The target is the DJ-1/PfpI domain-containing protein from Phytophthora.

Target sequence: MSTVEGEPRAVMIPIADGTEEIEAIAVADVLTRGGMKVTLASVGRKLQNIVTMSQGTKVQGDIAIEACVDLSFDLIMCPGGPGAQHLHDSPELITMLQKQKHQGRYYGGICAAPAVVLLPHDLLDSGPATTYPTY

Starting binder: MFRFVIVIAGNDPLPDLRPDDDDDDDDDDERMVRLLLRAAIRLAKLRGLKNFTITVILYSYDDDDDDDDNTIVFTFDDDD

Predicted structure:
């Protein structure tokens, strides 16, 4: 699995029912084209890691979030959409985000995710992101 | 008016995204953030947004001084 030295930066994108698929997939596409290794982690104990996203698209994650808790990522990027609530409610994801902060590694969110996922779990200091719901 | 927000947080110093800044020792972090910005721009355009801003917030939790220059706002206007 990890047998190649100089592996690219590892990114995890958690996905859930109701995730904004355009945000999850566009980030994955751009980062992959930029040479990063992107892992889609399903949240919500979904059968076969298949989530039904905000507009009805069924996407199979690469792995369940429960299997990620002992893995290390250079970046965890949380997509928005109504599915951000499921990310907020995932104890495994929140623990991983807290580990990112404690260990000085990168984590973040796009669109609604900073306000829905990061701020309520004290993963952000106060700032402009706290006033930006989805538009 | 449409606004997209990207927040990236970490304990390491984050790269400065401005064109005429000092270079960091680690181009990989700057490249990662610029790719995320590119993704956000593509998302806005795919949704048909013509006037939008992208706010990039770079947090450092291991700073010696409180410095508020970690927020960078990009504004995109429609074709004139």

Every structure and every effect on binding described here is computed from modelled interfaces; none has been measured.

## G10A + L36I

The edits fall in two places on the binder: G10 in a loop near the N-terminus, and L36 in the first helix. What the old residues touch is unknown, because the starting design has no dependable predicted placement on the target.

The G10A + L36I mutant is predicted to bind the target about as well as the reference does, so the starting design remains the reference. In the mutant's model, A10 rests against the target's Y106 and I36 against its L75. Isoleucine is as greasy as leucine and much the same size, which may be why little changes at 36. With both edits made together, neither can be judged alone.

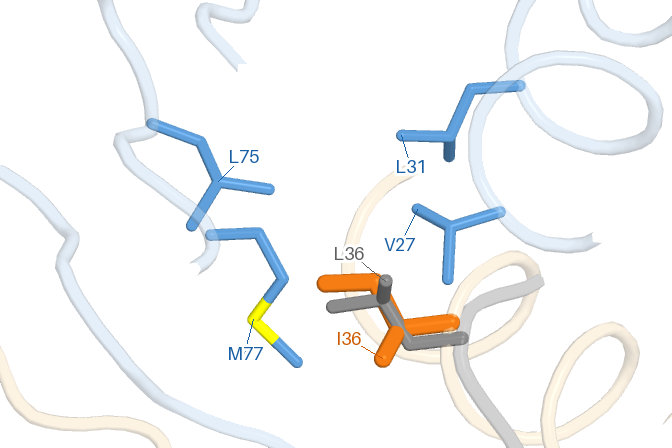
Close-up of L36I, with the old side chain in gray, the new one in orange, and the target's V27, L31, L75 and M77 in blue. Only one of the repeated predictions is pictured each time, with dashes for its possible hydrogen bonds; a bond that most other predictions lack is treated as absent in the text.

## D12P

D12 lies in the same binder loop as G10. Its contacts in the starting design are equally unknown, for want of a trustworthy placement. The edit replaces a charged, flexible residue with a rigid, uncharged ring.

Scoring D12P suggests better binding to the target, by a plain margin, and the edit is carried into the new reference. P12 now sits against the target's Y106. Proline's ring commonly stacks well on aromatic side chains, and that probably contributes here.

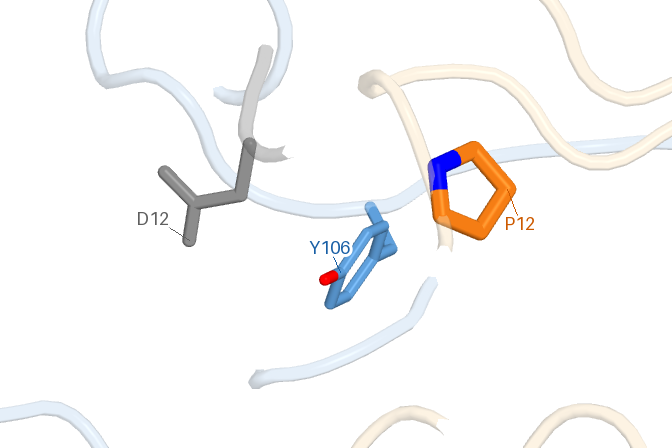
Close-up of D12P, the old binder laid onto the new pose, with the target's Y106.

## L36R + R47Y

Both edits are in the binder's first helix. In the reference, L36 nestles among the target's L31, L75 and M77, a greasy patch, while R47 forms a salt bridge with the target's E20. One edit brings a positive charge to the patch; the other removes one from beside an acid.

Regarding the target, the L36R + R47Y variant is modelled as a far worse binder than the reference, which stays unchanged. No reliable placement emerges for the mutant, so there are no new contacts to read. A likely reason is that arginine's charge is poorly suited to a greasy patch, though the loss of R47's charge pairing could matter too, and the pair cannot be separated.

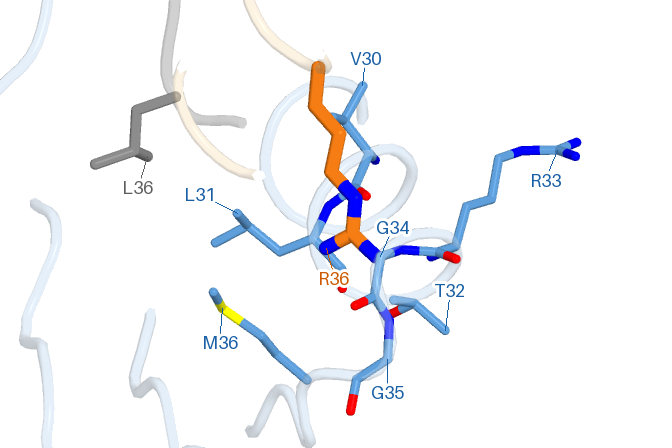
Close-up of L36R, the variant laid onto the earlier design's pose, with the target's V30, L31, T32, R33, G34, G35 and M36.

## D29P

D29 is near the start of the binder's first helix. In the reference it makes a salt bridge with the target's R9, and it both hydrogen-bonds to and lies against the target's Y106. Proline has no charge to offer.

The D29P variant of this binder is, by prediction, a weaker binder than the reference, which is kept. The mutant again lacks a placement good enough to show what P29 touches. The simplest inference is that R9 loses its acidic partner.

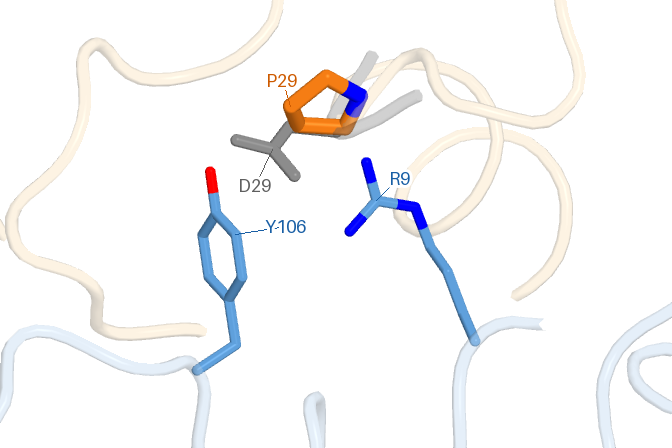
Close-up of D29P, with the target's R9 and Y106.

## A40M + N51K

A40 is in the binder's first helix and N51 in its second strand. Neither touches the target consistently in the reference. The first edit lengthens a small greasy side chain; the second swaps a neutral polar one for a positive charge.

If A40M + N51K is introduced, the predicted verdict for binding is improvement, and a large one. Both edits go into the new reference. M40 now reaches the target's I110, and the binder's I6, in the first strand, gains contacts with M77 and I110. K51 still touches nothing consistently. The contacts therefore point towards methionine, whose long, greasy side chain can fill space that alanine leaves empty, but the edits were not tried apart.

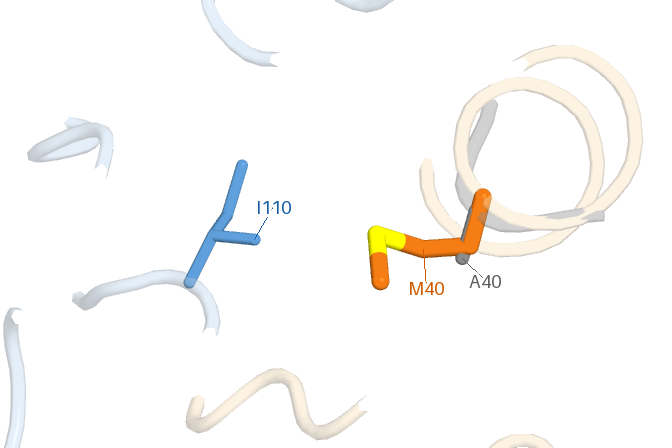
Close-up of A40M, with the target's I110.

## G10A

Here the glycine edit is made alone, on the improved reference. G10 follows the binder's first strand and only grazes the target's G104, R105 and Y106. The change adds a single methyl group.

The G10A mutant is predicted to bind the target far less avidly than the reference, which stands. A10 does press on Y106, and the binder's I8 and I57 pick up contacts with Y106 and P128, but I6 lets go of I110. Even a methyl may be too much bulk where the loop runs this close to the target. The earlier, neutral result with G10A came from a design with no dependable placement to disturb.

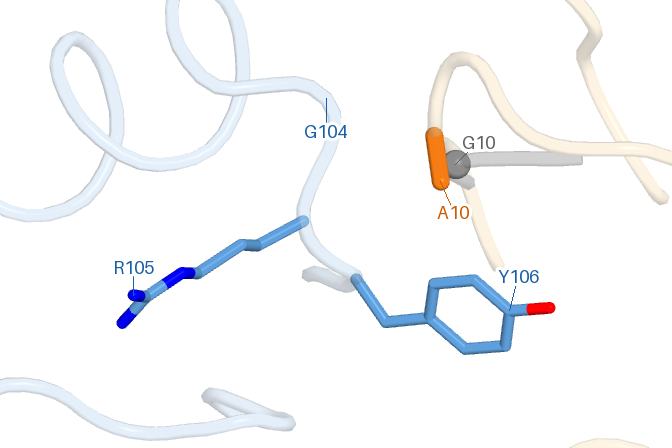
Close-up of G10A, with the target's G104, R105 and Y106.

## L35Y + D67V + D69V

L35, in the binder's first helix, packs against the target's V30, L31 and G34. D67 and D69 are in the third strand, and neither has a lasting contact with the target. The edits bring in one aromatic ring and replace two negative charges with greasy side chains.

Scoring L35Y + D67V + D69V suggests better binding to the target, again by a plain margin, and all three edits enter the new reference. Y35 keeps V30 and G34, gives up L31 and gains M36. V67 now meets the target's D125, and V69 remains without a steady contact. Elsewhere, the binder's V7 reaches L124, and the side chain of Y61 hydrogen-bonds to the backbone of D125. Removing negative charge near D125 may ease repulsion, but nothing here separates the three edits.

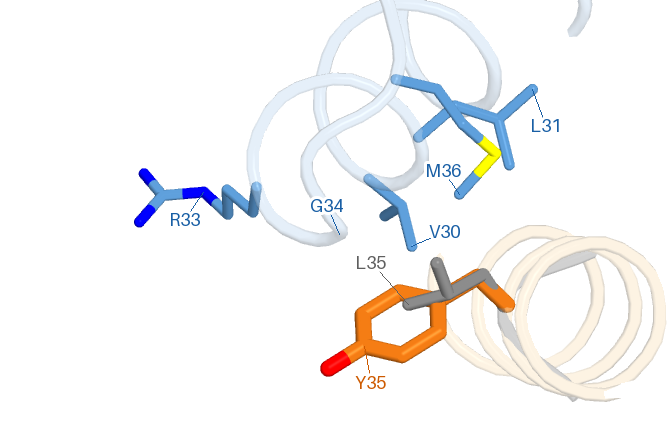
Close-up of L35Y, with the target's V30, L31, R33, G34 and M36.

## G10A beside Y35, V67 and V69

The same glycine edit is repeated on the newer reference, where G10 still skims past the target's G104, R105 and Y106.

Regarding the target, the G10A variant is modelled as a far worse binder than the reference, which is retained. The whole pose shifts. A10 brushes only G104, the backbone hydrogen bond between the binder's V5 and the target's C111 disappears, and I6 leaves both M77 and I110. New contacts from F2, V5 and V7 do not make up for this in the prediction. As before, the extra methyl probably crowds a tight spot.

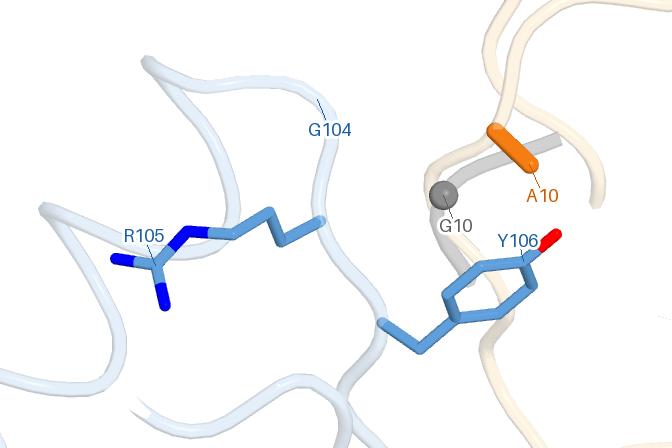
Close-up of G10A on the newer reference, with the target's G104, R105 and Y106.

## A9E

A9 is at the end of the binder's first strand. Its backbone hydrogen-bonds to the backbone of the target's Y107, and its small side chain rests on the same residue. Glutamate is longer and negatively charged.

The A9E variant of this binder is, by prediction, a far weaker binder than the reference, which does not change. E9 still packs on and hydrogen-bonds to Y107, but the backbone-to-backbone bond is gone and the pose moves. I6 loses I110, D29 loses its hydrogen bond to Y106, and R31 no longer packs on G34. The likely trouble is size, with a long side chain put where a methyl fitted.

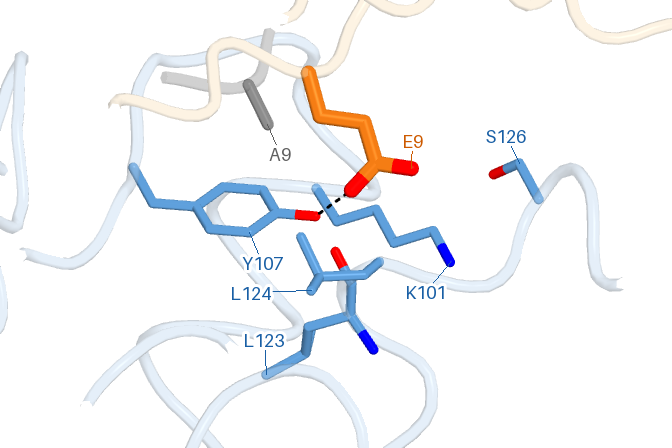
Close-up of A9E, with the target's K101, Y107, L123, L124 and S126.

## A9L + Y61P

This mutant puts a larger greasy side chain at A9, the residue paired with the target's Y107, and changes Y61 in the binder's second strand. Y61 packs on the target's K101 and D125, and its side chain hydrogen-bonds to the backbone of D125.

If A9L + Y61P is introduced, the predicted verdict for binding is impairment, and a severe one, so the reference holds. L9 keeps its backbone bond to Y107 and adds a contact with L124, while P61 merely grazes K101. V5, I6 and P12 lose contacts with P133, I110 and Y106 respectively. Proline has no hydroxyl group to replace tyrosine's hydrogen bond, which may account for part of the loss; this mutant alone cannot say how much belongs to each edit.

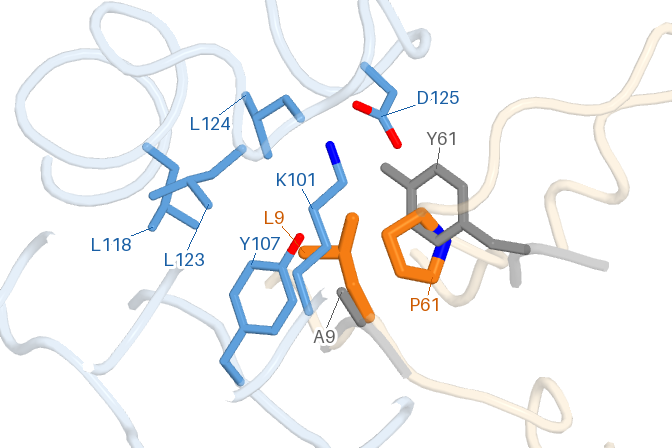
Close-up of A9L + Y61P, with the target's K101, Y107, L118, L123, L124 and D125.

## L36W

The edit returns to L36 on the first helix, which sits against the target's L31, L75 and M77. Tryptophan is also greasy, but far bulkier.

The L36W mutant is predicted to bind the target far less avidly than the reference, which is left as it is. W36 still packs on L75 and M77 and adds G108, but loses L31, and the pose shifts around it. I6 gives up M77 and I110, and D29 its hydrogen bond to Y106. The patch seems to accept greasy character but not this much volume.

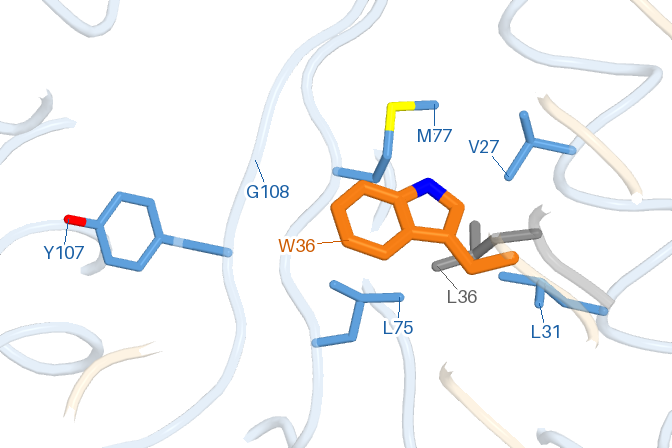
Close-up of L36W, with the target's V27, L31, L75, M77, Y107 and G108.

## I8V + G10A + L43I

I8, in the binder's first strand, lightly touches the target's M77, Y107 and G108. G10 grazes G104, R105 and Y106. L43, further along the first helix, packs on I22 and E23. All three edits are small changes among uncharged side chains.

Scoring I8V + G10A + L43I suggests far poorer binding to the target, and the reference stays in place. I43 keeps its contacts and adds A26, and V8 packs on Y106, yet V5 loses its backbone bond to C111, I6 loses I110, and D29 loses its hydrogen bond to Y106. G10A alone gives a similarly large predicted drop, so the added methyl may be enough to explain this one. The effects of I8V and L43I remain unresolved.

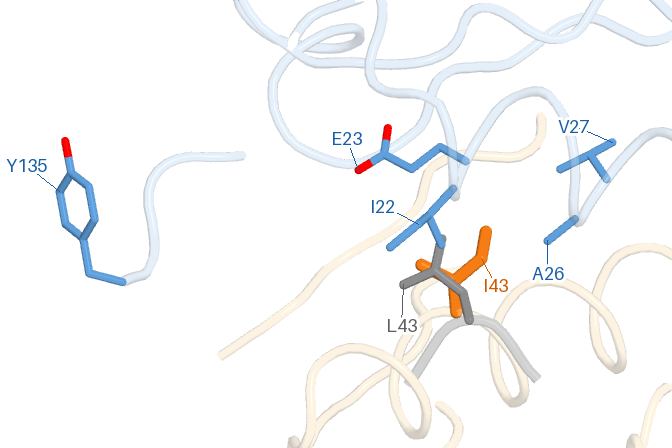
Close-up of L43I, with the target's I22, E23, A26, V27 and Y135.

## A9L

Now leucine replaces A9 with Y61 left intact. The alanine makes its backbone hydrogen bond to Y107 and packs lightly there.

Regarding the target, the A9L variant is modelled as a far worse binder than the reference, which is kept. The local contacts look healthy: L9 retains the backbone bond, still packs on Y107 and adds L124. The losses are at a distance, where V5 parts from P133, D29 from its hydrogen bond to Y106, and R31 from G34. As with glutamate, a side chain larger than alanine probably forces the binder to adjust elsewhere.

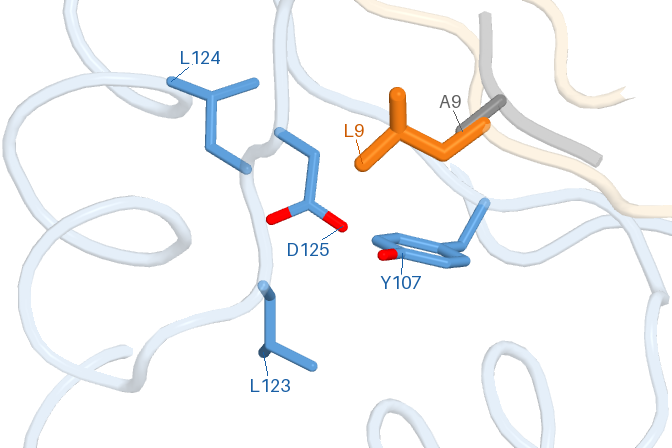
Close-up of A9L, with the target's Y107, L123, L124 and D125.

## I8V + Y61P

I8 makes only slight contact with M77, Y107 and G108, while Y61 packs on K101 and D125 and hydrogen-bonds to the backbone of D125. One edit trims a greasy side chain; the other removes an aromatic ring and its hydroxyl.

The I8V + Y61P variant of this binder is, by prediction, a far weaker binder than the reference, which remains. V8 packs on Y106, but P61 has no steady contact left and the pose shifts. The backbone bonds from V5 to C111 and from V7 to G109 both vanish. Losing tyrosine's hydrogen bond is again a plausible cause, though I8V may share in it.

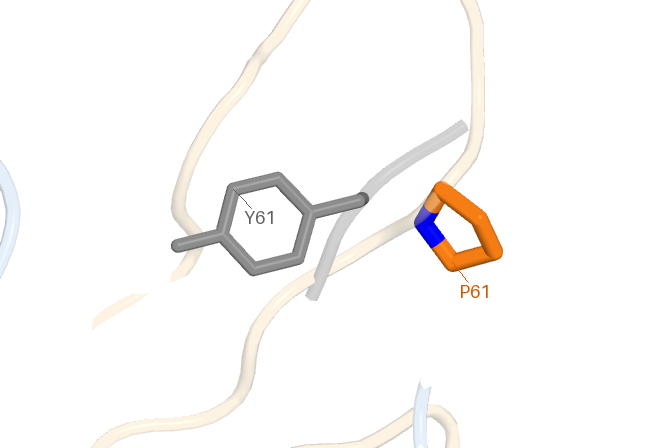
Close-up of Y61P, the old binder laid onto the new pose, with no target residue close enough to be drawn.

## D29I

D29 still makes its salt bridge with the target's R9 and its hydrogen bond to Y106, and packs on Y106 as well. Isoleucine offers a greasy surface but no charge.

If D29I is introduced, the predicted verdict for binding is impairment, and a large one, so the reference is unchanged. I29 goes on packing against Y106, and L36 gains V27, but V5 loses P133 and I6 loses both M77 and I110. Packing on Y106 evidently does not compensate in the model, and the missing charge opposite R9 is the likeliest reason, as it was for proline.

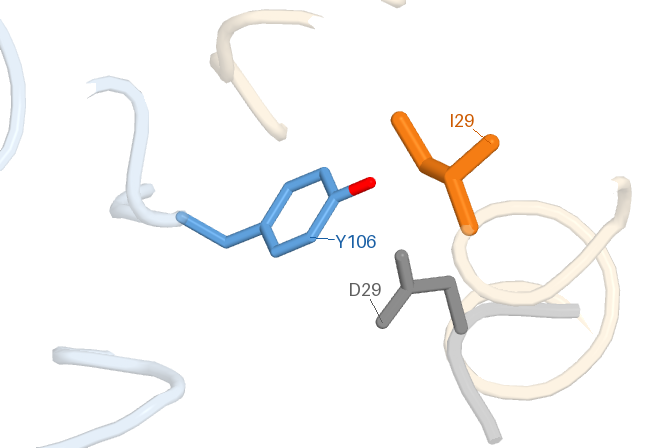
Close-up of D29I, the old binder laid onto the new pose, with the target's Y106.

## A9L + N11V

Leucine at A9, beside Y107, is combined here with an edit at N11, a loop residue that just brushes the target's Y106. Valine exchanges N11's polar side chain for a greasy one.

The A9L + N11V mutant is predicted to bind the target far less avidly than the reference, which again stays. V11 packs on G104 and forms a backbone hydrogen bond with it, and L9 keeps Y107 and adds L124. Even so, V5 loses P133 and I6 loses M77 and I110. A9L alone has a comparably large predicted cost, so its bulk may suffice as the reason; N11V is not isolated.

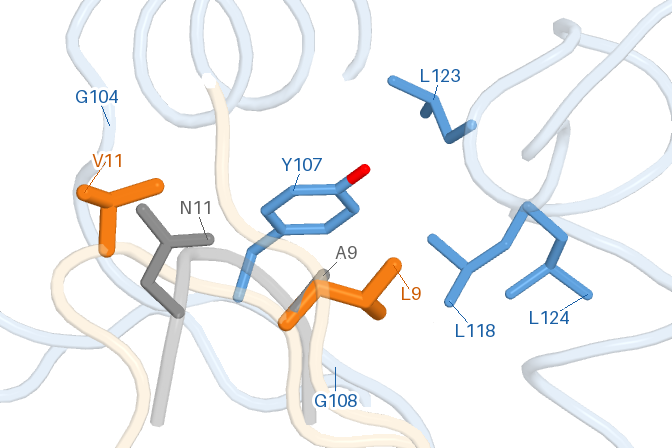
Close-up of A9L + N11V, with the target's G104, Y107, G108, L118, L123 and L124.

## The best design

The best design overall is the one that gained L35Y + D67V + D69V, on top of D12P and A40M + N51K. It is predicted to bind far better than the starting binder, and its modelled interface is a confident one.

Final binder: MFRFVIVIAGNPPLPDLRPDDDDDDDDDDERMVRYLLRAMIRLAKLRGLKKFTITVILYSYDDDDDVDVNTIVFTFDDDD

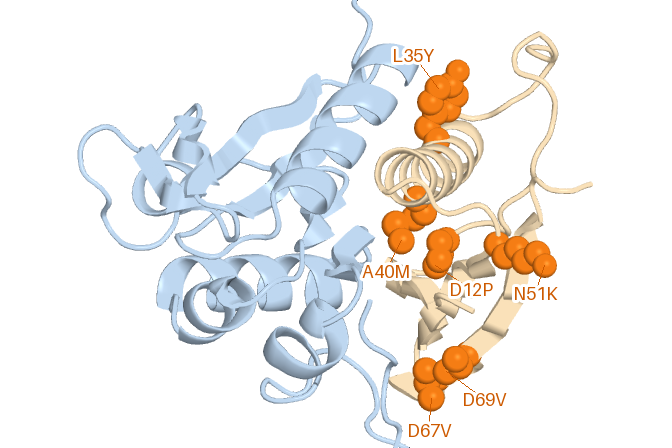
The whole final complex, with the target in pale blue, the binder in pale orange, and the side chains that differ from the start as orange spheres.

## What this target wants from a binder

The predictions favor a binder that lines its first strand along the target's Y107 to C111 and lays its first helix over a greasy patch. In the strand, the backbones of V5, V7 and A9 bond to C111, G109 and Y107, while I6 packs on M77 and I110. Position 9 favors a small side chain: both glutamate and leucine are predicted to cost a great deal. Next to it, G10 is best left as glycine once the binder is well placed, and proline at 12 suits Y106.

On the helix, position 36 calls for a medium-sized greasy residue to meet L31, L75 and M77. Tryptophan appears too large, and arginine fared badly, though only alongside R47Y. Methionine at 40 and tyrosine at 35 fit their surroundings, but each arrived with other edits, so their individual shares are uncertain.

Charge matters at the edges. An acid at 29 is favored opposite the target's R9, since both neutral replacements are predicted to weaken binding. R47 pairs with E20, and Y61 bonds to the backbone of D125; keeping both is prudent, though neither was tested alone. Above all, the predictions warn against judging an edit by its own new contacts, because several mutants gain them locally while the strand or helix loses its hold elsewhere.